The starting design is a nanobody that rests its CDR2 and CDR3 loops and part of its framework against the ribosomal processing cysteine protease Prp from Erysipelothrix. Every structure and binding verdict here comes from computation, not experiment.

The target, possibly one domain of the protein: MIQVIVTRSKDSIERIEVSGHAYTNDPGYDLVCAGVSSVMTGALNGFDQLDDNSELIMNEEPYISIRCMTVNKTNQILLQFVLTQLKTIEFSHSDAIQILEKEDIR

The starting binder: QVQLVESGGGLVQAGGSLRLSCAASGFTLDDYDTAWFRRAPGKEREFVAAILKIGGLTFYTDSVKGRFTISRDHAKNTVSLQMNSLRPEDTAVYYCATSELILGPRYWGQGTRVTVSA

Here is the predicted structure of the unmutated complex.
């Protein structure tokens, strides 16, 4: 299952983390993974081009993180757009992707 | 035929440098994310570095940041891994692969061996 963790601080999105299975050949799961991968590839490139205040991480577990280092109008619009796209996928594929919200009280 | 072939491995002393190359034939690497992985003896394969097909963003595992640099040469249809300040723990077989973020790597090369002696 693809796991999305959204960390908020008050009304701002602090981080979106996406993780899932690598090396799977499950056809139904692979289709959803391809969709999520397209969203997240666009997000990584979009943040790199449009926002200087975000930390971008990708590795092979697989794992992707976009973390806002300094909240600004641009990165909040971008983070909300990414989250909306992921929620759109989750609505139709809740058996393959799960979005969890958590609060950073620090 | 889709093929990935790594080269540039060898024996090097600690502190030395090597440059690995991954050459693609039958397709262009410009259409794929490309990643390097490594497998040390008795260990599972681990992620080393990646370069995205769009934008050219690069990512590294923490243990190689600042020492390794991944780059792409569009004219030669290759991806390279420049490995500096090598340590004995970098000893492994290094593989290049086409990668798709959440799906992970799909097509693999045969690997090239790197041995770093103390």

Numbering runs sequentially along each chain, not by an antibody scheme. In the binder's CDR2, Leu52, Leu57 and Phe59 gather around Leu44 on a target helix. In CDR3, Leu101, Ile102 and Leu103 cover the region around target Cys33, Ser37 and Ile64. Binder Phe37, Phe47 and Pro105 lie against Glu60 in a target loop.

Q: Does I54Y, in CDR2, help or hurt predicted binding?

A: Neither. Binder Ile54 forms a backbone hydrogen bond to target Asn45, and tyrosine keeps it, which may be why the side chain matters little. Elsewhere, binder Ile102 loses contact with target Ile64. The starting design remains the best design so far.

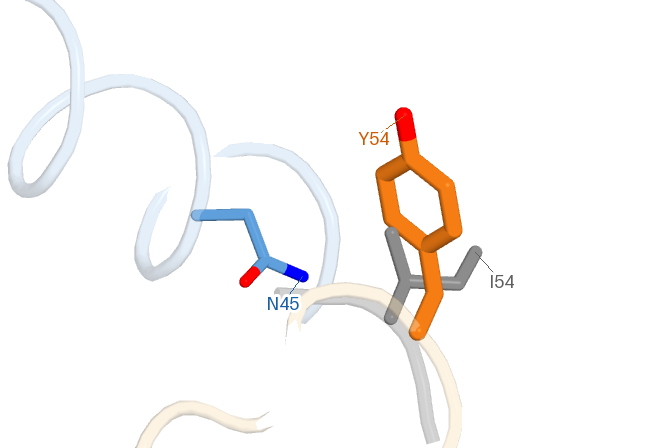
I54Y beside target Asn45, with the old side chain in gray, the new one in orange and the target in blue. These views use one predicted model apiece and draw its polar contacts as dashes; only those that persist from model to model count as bonds in the text.

Q: What is the computed verdict on L57H, also in CDR2?

A: Strongly detrimental. Binder Leu57 lies against target Leu44 and Asp48. The histidine candidate cannot be placed reliably, so its contacts are unknown, but a polar ring is plausibly a poor substitute for leucine beside a hydrophobic target residue.

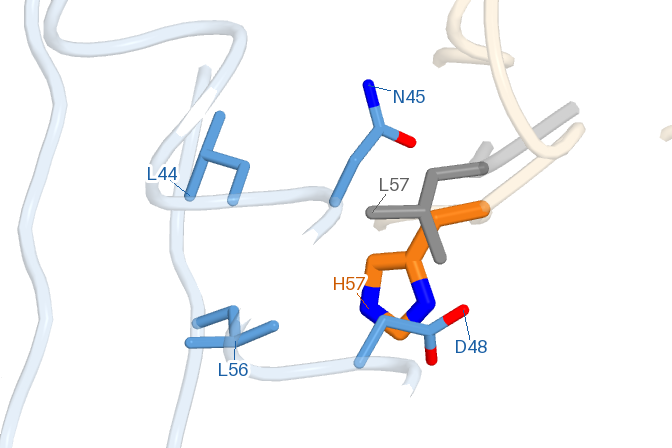
L57H with target Leu44, Asn45, Asp48 and Leu56.

Q: Is the I102V candidate, altered in CDR3, predicted to bind more strongly?

A: No, it appears comparable. Valine retains isoleucine's contacts with target Ile2 and Cys33 and its backbone hydrogen bond to Ser37, but no longer reaches Val18 or Ile64. That extra reach seems dispensable in this pose. The binder keeps Ile102.

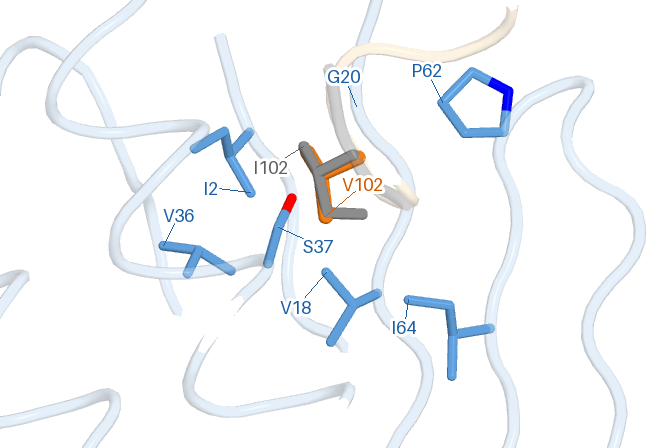
I102V among target Ile2, Val18, Ser37 and Ile64.

Q: What's the predicted binding verdict on S99H, in CDR3?

A: Unfavorable: weaker binding is expected. Binder Ser99 only grazes target Glu60, and with histidine no dependable pose emerges. The ring may need more room than this position offers, so serine stays.

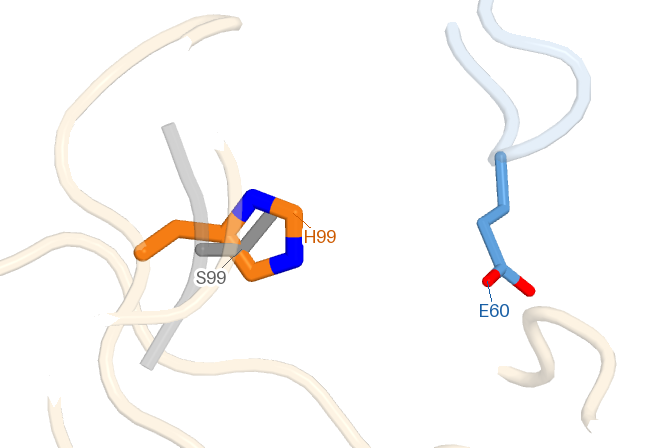
S99H next to target Glu60.

Q: Is L101D, in CDR3, a gain or a loss for modelled binding?

A: Seemingly a gain. Binder Leu101 touches target Ser37, Met40, Thr41 and Ile64, whereas aspartate sits against Ala34 and Ser37 in a shifted pose. Binder Ile102 leaves target Ile2, Val18 and Cys33, while binder Leu103 picks up target Val36 and Pro62 and a backbone hydrogen bond to Ser37. The benefit may come from reseating the loop more than from aspartate's own contacts. This candidate becomes the best design so far.

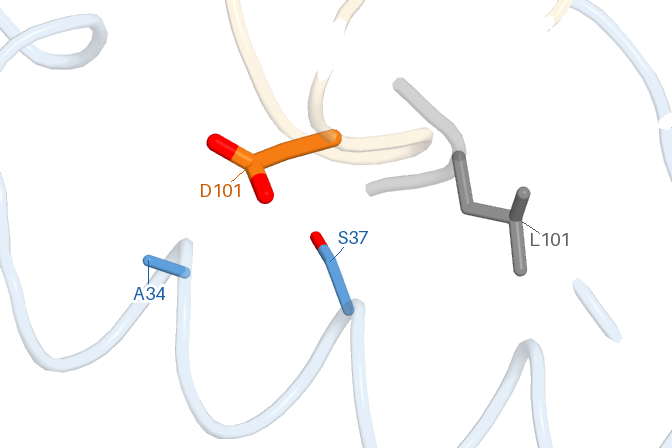
L101D near target Ala34 and Ser37, with the old binder laid onto the new pose.

Q: Would I102H be a predicted gain or loss for binding?

A: A loss. In the shifted loop, binder Ile102 rests on target Ser37 and Ile64. Histidine leaves the pose uncertain, perhaps because its flat, polar ring suits that partly hydrophobic surface less well. The mutation is dropped.

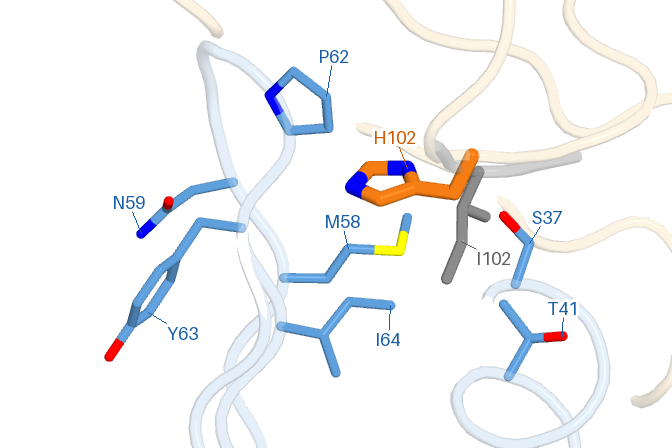
I102H with target Ser37, Thr41, Met58 and Ile64.

Q: Is P105Y, further along CDR3, expected to help or hurt?

A: It hurts predicted binding badly. Binder Pro105 has no consistent target contact at this stage, and the tyrosine candidate has no trustworthy pose, so contacts do not explain the result. Proline's rigid backbone may help shape the loop, and it is retained.

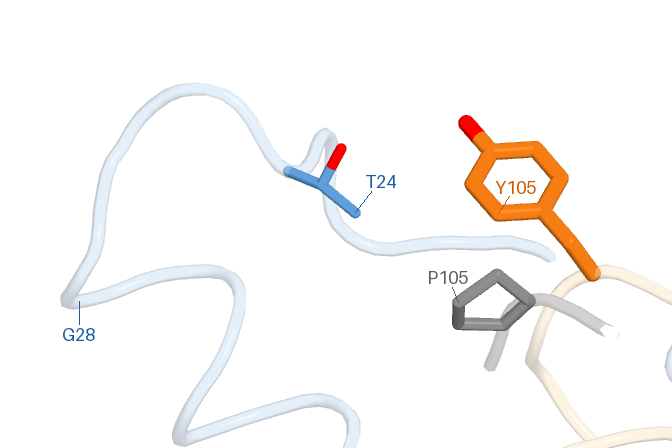
P105Y near target Thr24 and Gly28.

Q: And the computed verdict on R106L, in CDR3?

A: Beneficial. Binder Arg106 only brushes target Glu60, despite their opposite charges, while leucine settles against it. The same glutamate also gains a contact with binder Ala35 and a hydrogen bond from binder Ser99. A close fit around it seems worth more than a loosely placed positive charge. R106L joins L101D in the best design so far.

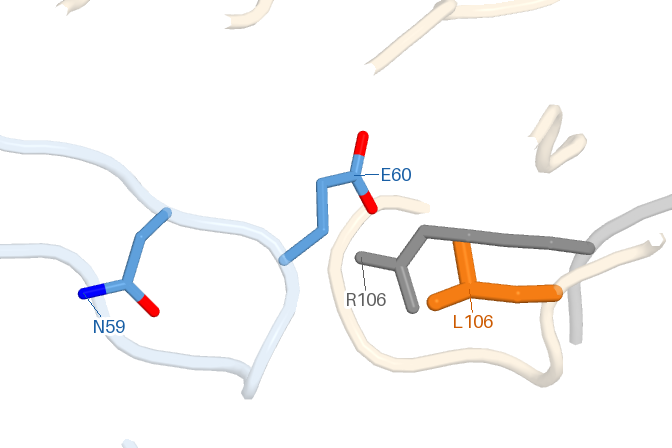
R106L beside target Asn59 and Glu60.

Q: Is the A50S candidate, altered in CDR2, predicted to bind more strongly?

A: No, it appears to bind more weakly. Alanine and serine both make only glancing contact with target Met58, so the contacts offer no explanation. Burying a hydroxyl without a partner is one possible cost. Ala50 stays in the binder.

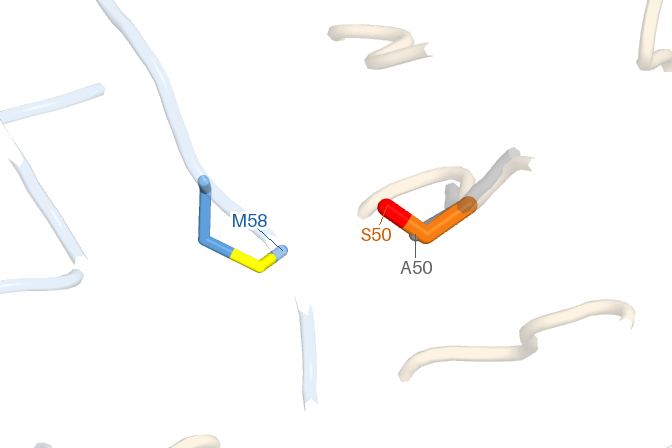
A50S next to target Met58.

Q: What's the modelled binding verdict on G104D, in CDR3?

A: Unfavorable, with weaker binding predicted. Binder Gly104 skims target Cys33 and Ser37, and aspartate makes firmer contact with Cys33. Binder Phe37 also reaches target Glu61, and binder Pro105 reaches target His21 and Pro27. The added contacts do not pay off, possibly because the loop needs glycine's small size or backbone freedom.

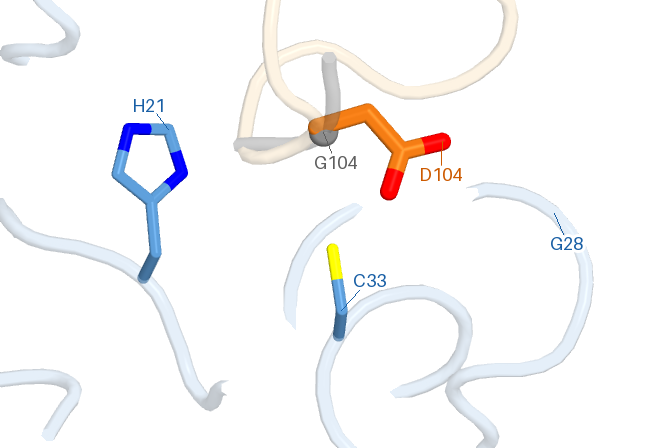
G104D with target His21, Gly28 and Cys33.

Q: Does G104T look like a gain or a loss for predicted binding?

A: Seemingly a loss. Threonine also rests on target Cys33, which glycine merely skims, while binder Asp101 loses target Ala34. Since threonine is neutral, charge alone is unlikely to explain the trouble at this position.

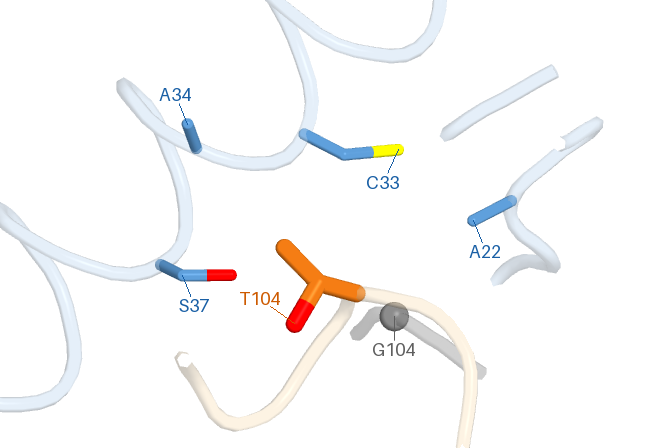
G104T with target Ala22, Cys33, Ala34 and Ser37.

Q: Would L57V, in CDR2, be a gain or a loss for computed binding?

A: A loss. The shorter valine keeps leucine's contact with target Asp48 but falls short of Leu44. Together with the histidine result, this suggests that the position needs both hydrophobicity and reach. The binder keeps Leu57.

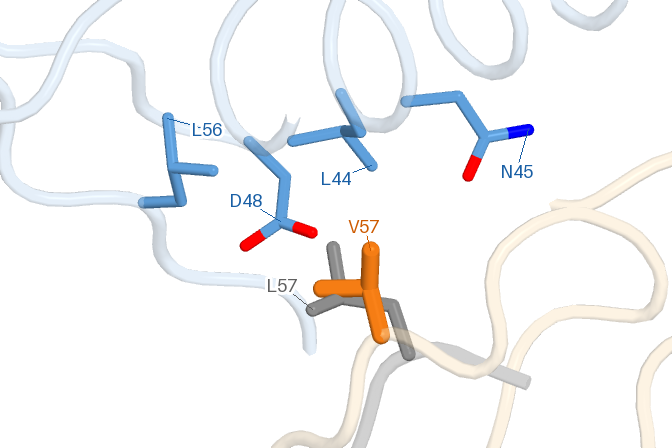
L57V with target Leu44, Asn45, Asp48 and Leu56.

Q: Does G104I help or hurt predicted binding?

A: It hurts greatly. Where glycine lightly touches target Cys33 and Ser37, isoleucine lies against Ala34, and binder Asp101 loses its own contact there. Binder Leu103 gains packing against target Ser37 but leaves Val18, and the hydrogen bond from binder Ser99 to target Glu60 disappears. Charged, polar and hydrophobic replacements all fare worse, suggesting that a side chain here disturbs the loop's fit. Glycine stays.

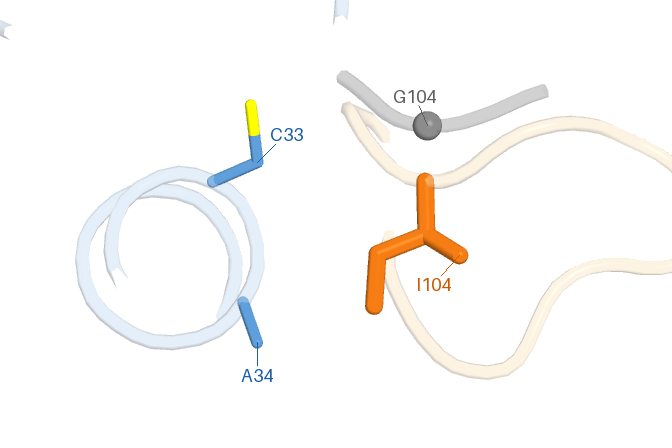
G104I beside target Cys33 and Ala34.

Q: What is the predicted verdict on D33H, in CDR1?

A: Beneficial. Binder Asp33 puts a negative charge near the negative target Glu60. Histidine makes only faint contact with target Thr41 and Glu60, so relief of repulsion is the likely reason. Although binder Leu103 loses target Ile64, D33H is carried forward with L101D and R106L.

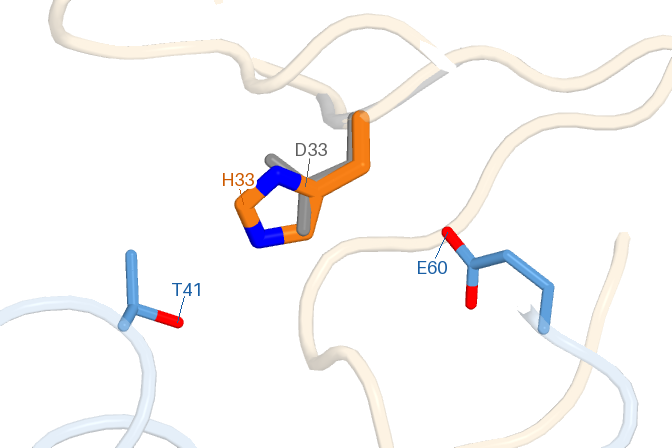
D33H near target Thr41 and Glu60.

Q: Is the F59R candidate, altered in CDR2, predicted to bind more strongly?

A: No, it appears to bind far more weakly. Binder Phe59 spans target Leu44, Leu56, Ile57 and Met58, a hydrophobic patch that probably suits a charged side chain poorly, and arginine retains only Leu56. Elsewhere, binder Phe47, Ser99 and Leu103 lose their respective links to target Glu61, Glu60 and Ile2. New contacts with target Asn59, Ser37 and Ile64 do not compensate, and the mutation is dropped.

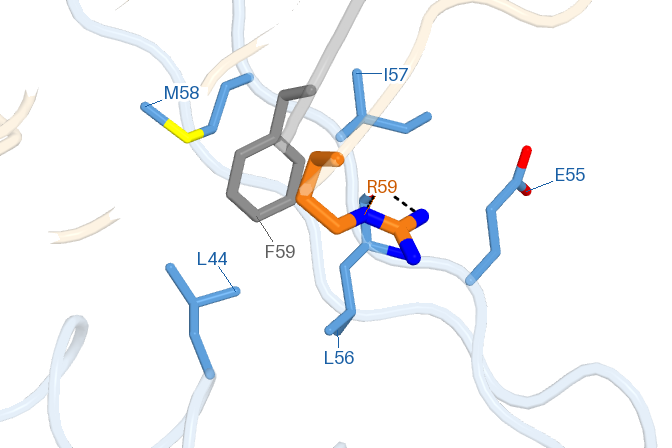
F59R with target Leu44, Glu55, Leu56, Ile57 and Met58.

Q: What's the computed binding verdict on I102Q, in CDR3?

A: Unfavorable: binding is predicted to weaken. Binder Ile102 now nestles against target Thr41, Met58 and Ile64. Glutamine keeps Thr41 and Ile64 and adds a hydrogen bond to the threonine, but loses Met58. The polar bond apparently cannot replace the hydrophobic packing.

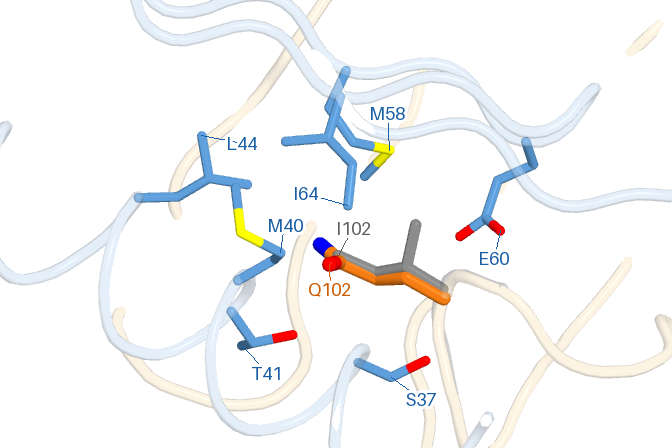
I102Q among target Thr41, Met58, Ile64 and their neighbors.

Q: Is I102L a gain or a loss in the predictions?

A: Seemingly neither; a wash. Leucine meets target Thr41, Met58 and Ile64 just as isoleucine does, though binder Pro105 loses target Tyr23. Aliphatic character seems to matter more here than exact branching. The best design so far keeps isoleucine.

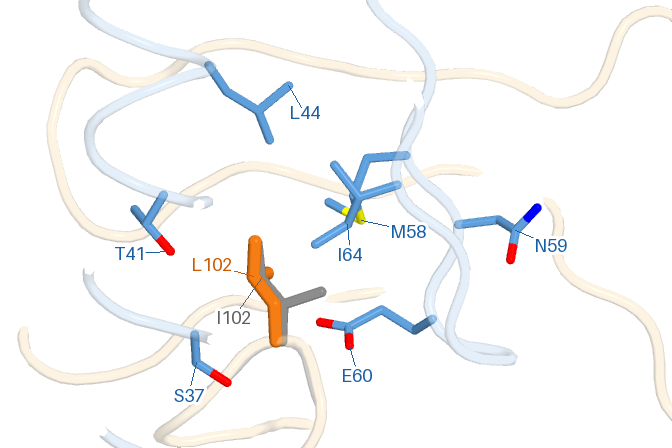
I102L with target Thr41, Leu44, Met58 and Ile64.

Q: Would H33N, in CDR1, be a gain or a loss for predicted binding?

A: Neither one. Binder His33 grazes target Thr41 and Glu60, and asparagine grazes only the glutamate. Their similar showing supports the idea that removing aspartate's charge is what counts. Histidine stays.

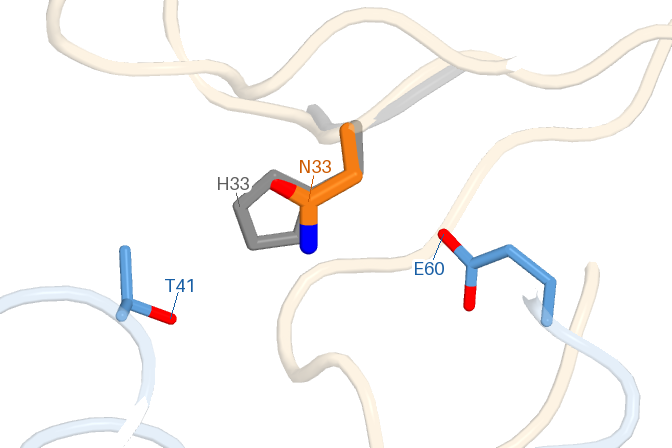
H33N near target Thr41 and Glu60.

Q: Which design is best overall?

A: The one carrying D33H, L101D and R106L. It is predicted to bind far better than the starting design, with moderate confidence in the modelled interface.

Its sequence: QVQLVESGGGLVQAGGSLRLSCAASGFTLDDYHTAWFRRAPGKEREFVAAILKIGGLTFYTDSVKGRFTISRDHAKNTVSLQMNSLRPEDTAVYYCATSEDILGPLYWGQGTRVTVSA

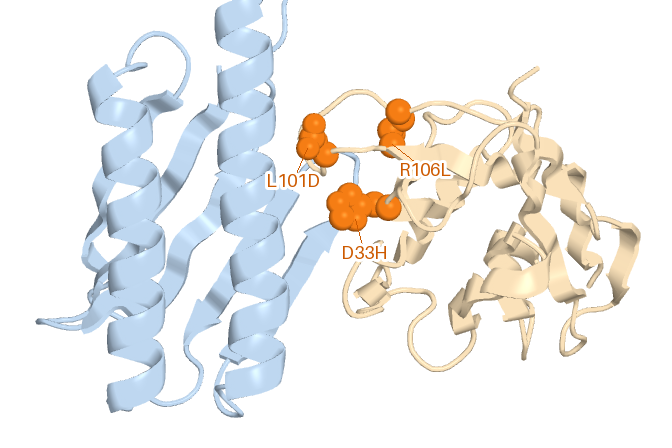
The whole final complex, with the target in pale blue, the binder in pale orange and the side chains changed by D33H, L101D and R106L as orange spheres.

Q: What does this target want from a binder?

A: The predictions favor hydrophobic cover for target Leu44 and the strand from Leu56 to Met58, supplied by binder Leu52, Leu57 and the aromatic Phe59. In CDR3, they favor Asp101 over leucine, and isoleucine or leucine at 102 against target Thr41, Met58 and Ile64. In that pose, binder Leu103 sits among target Ile2, Val18, Val36 and Pro62, with a backbone hydrogen bond to Ser37.

Around target Glu60, they favor close, uncharged binder neighbors: Ala35, Phe37 and Leu106 for packing, a small Ser99 for hydrogen bonding, and histidine or asparagine at 33.

On the binder, the predictions argue against a negative charge at 33, serine at 50, a shorter or polar side chain at 57, arginine at 59, histidine at 99 and polar residues at 102. They also favor leaving Gly104 and Pro105 in place, probably to preserve the shape of the loop.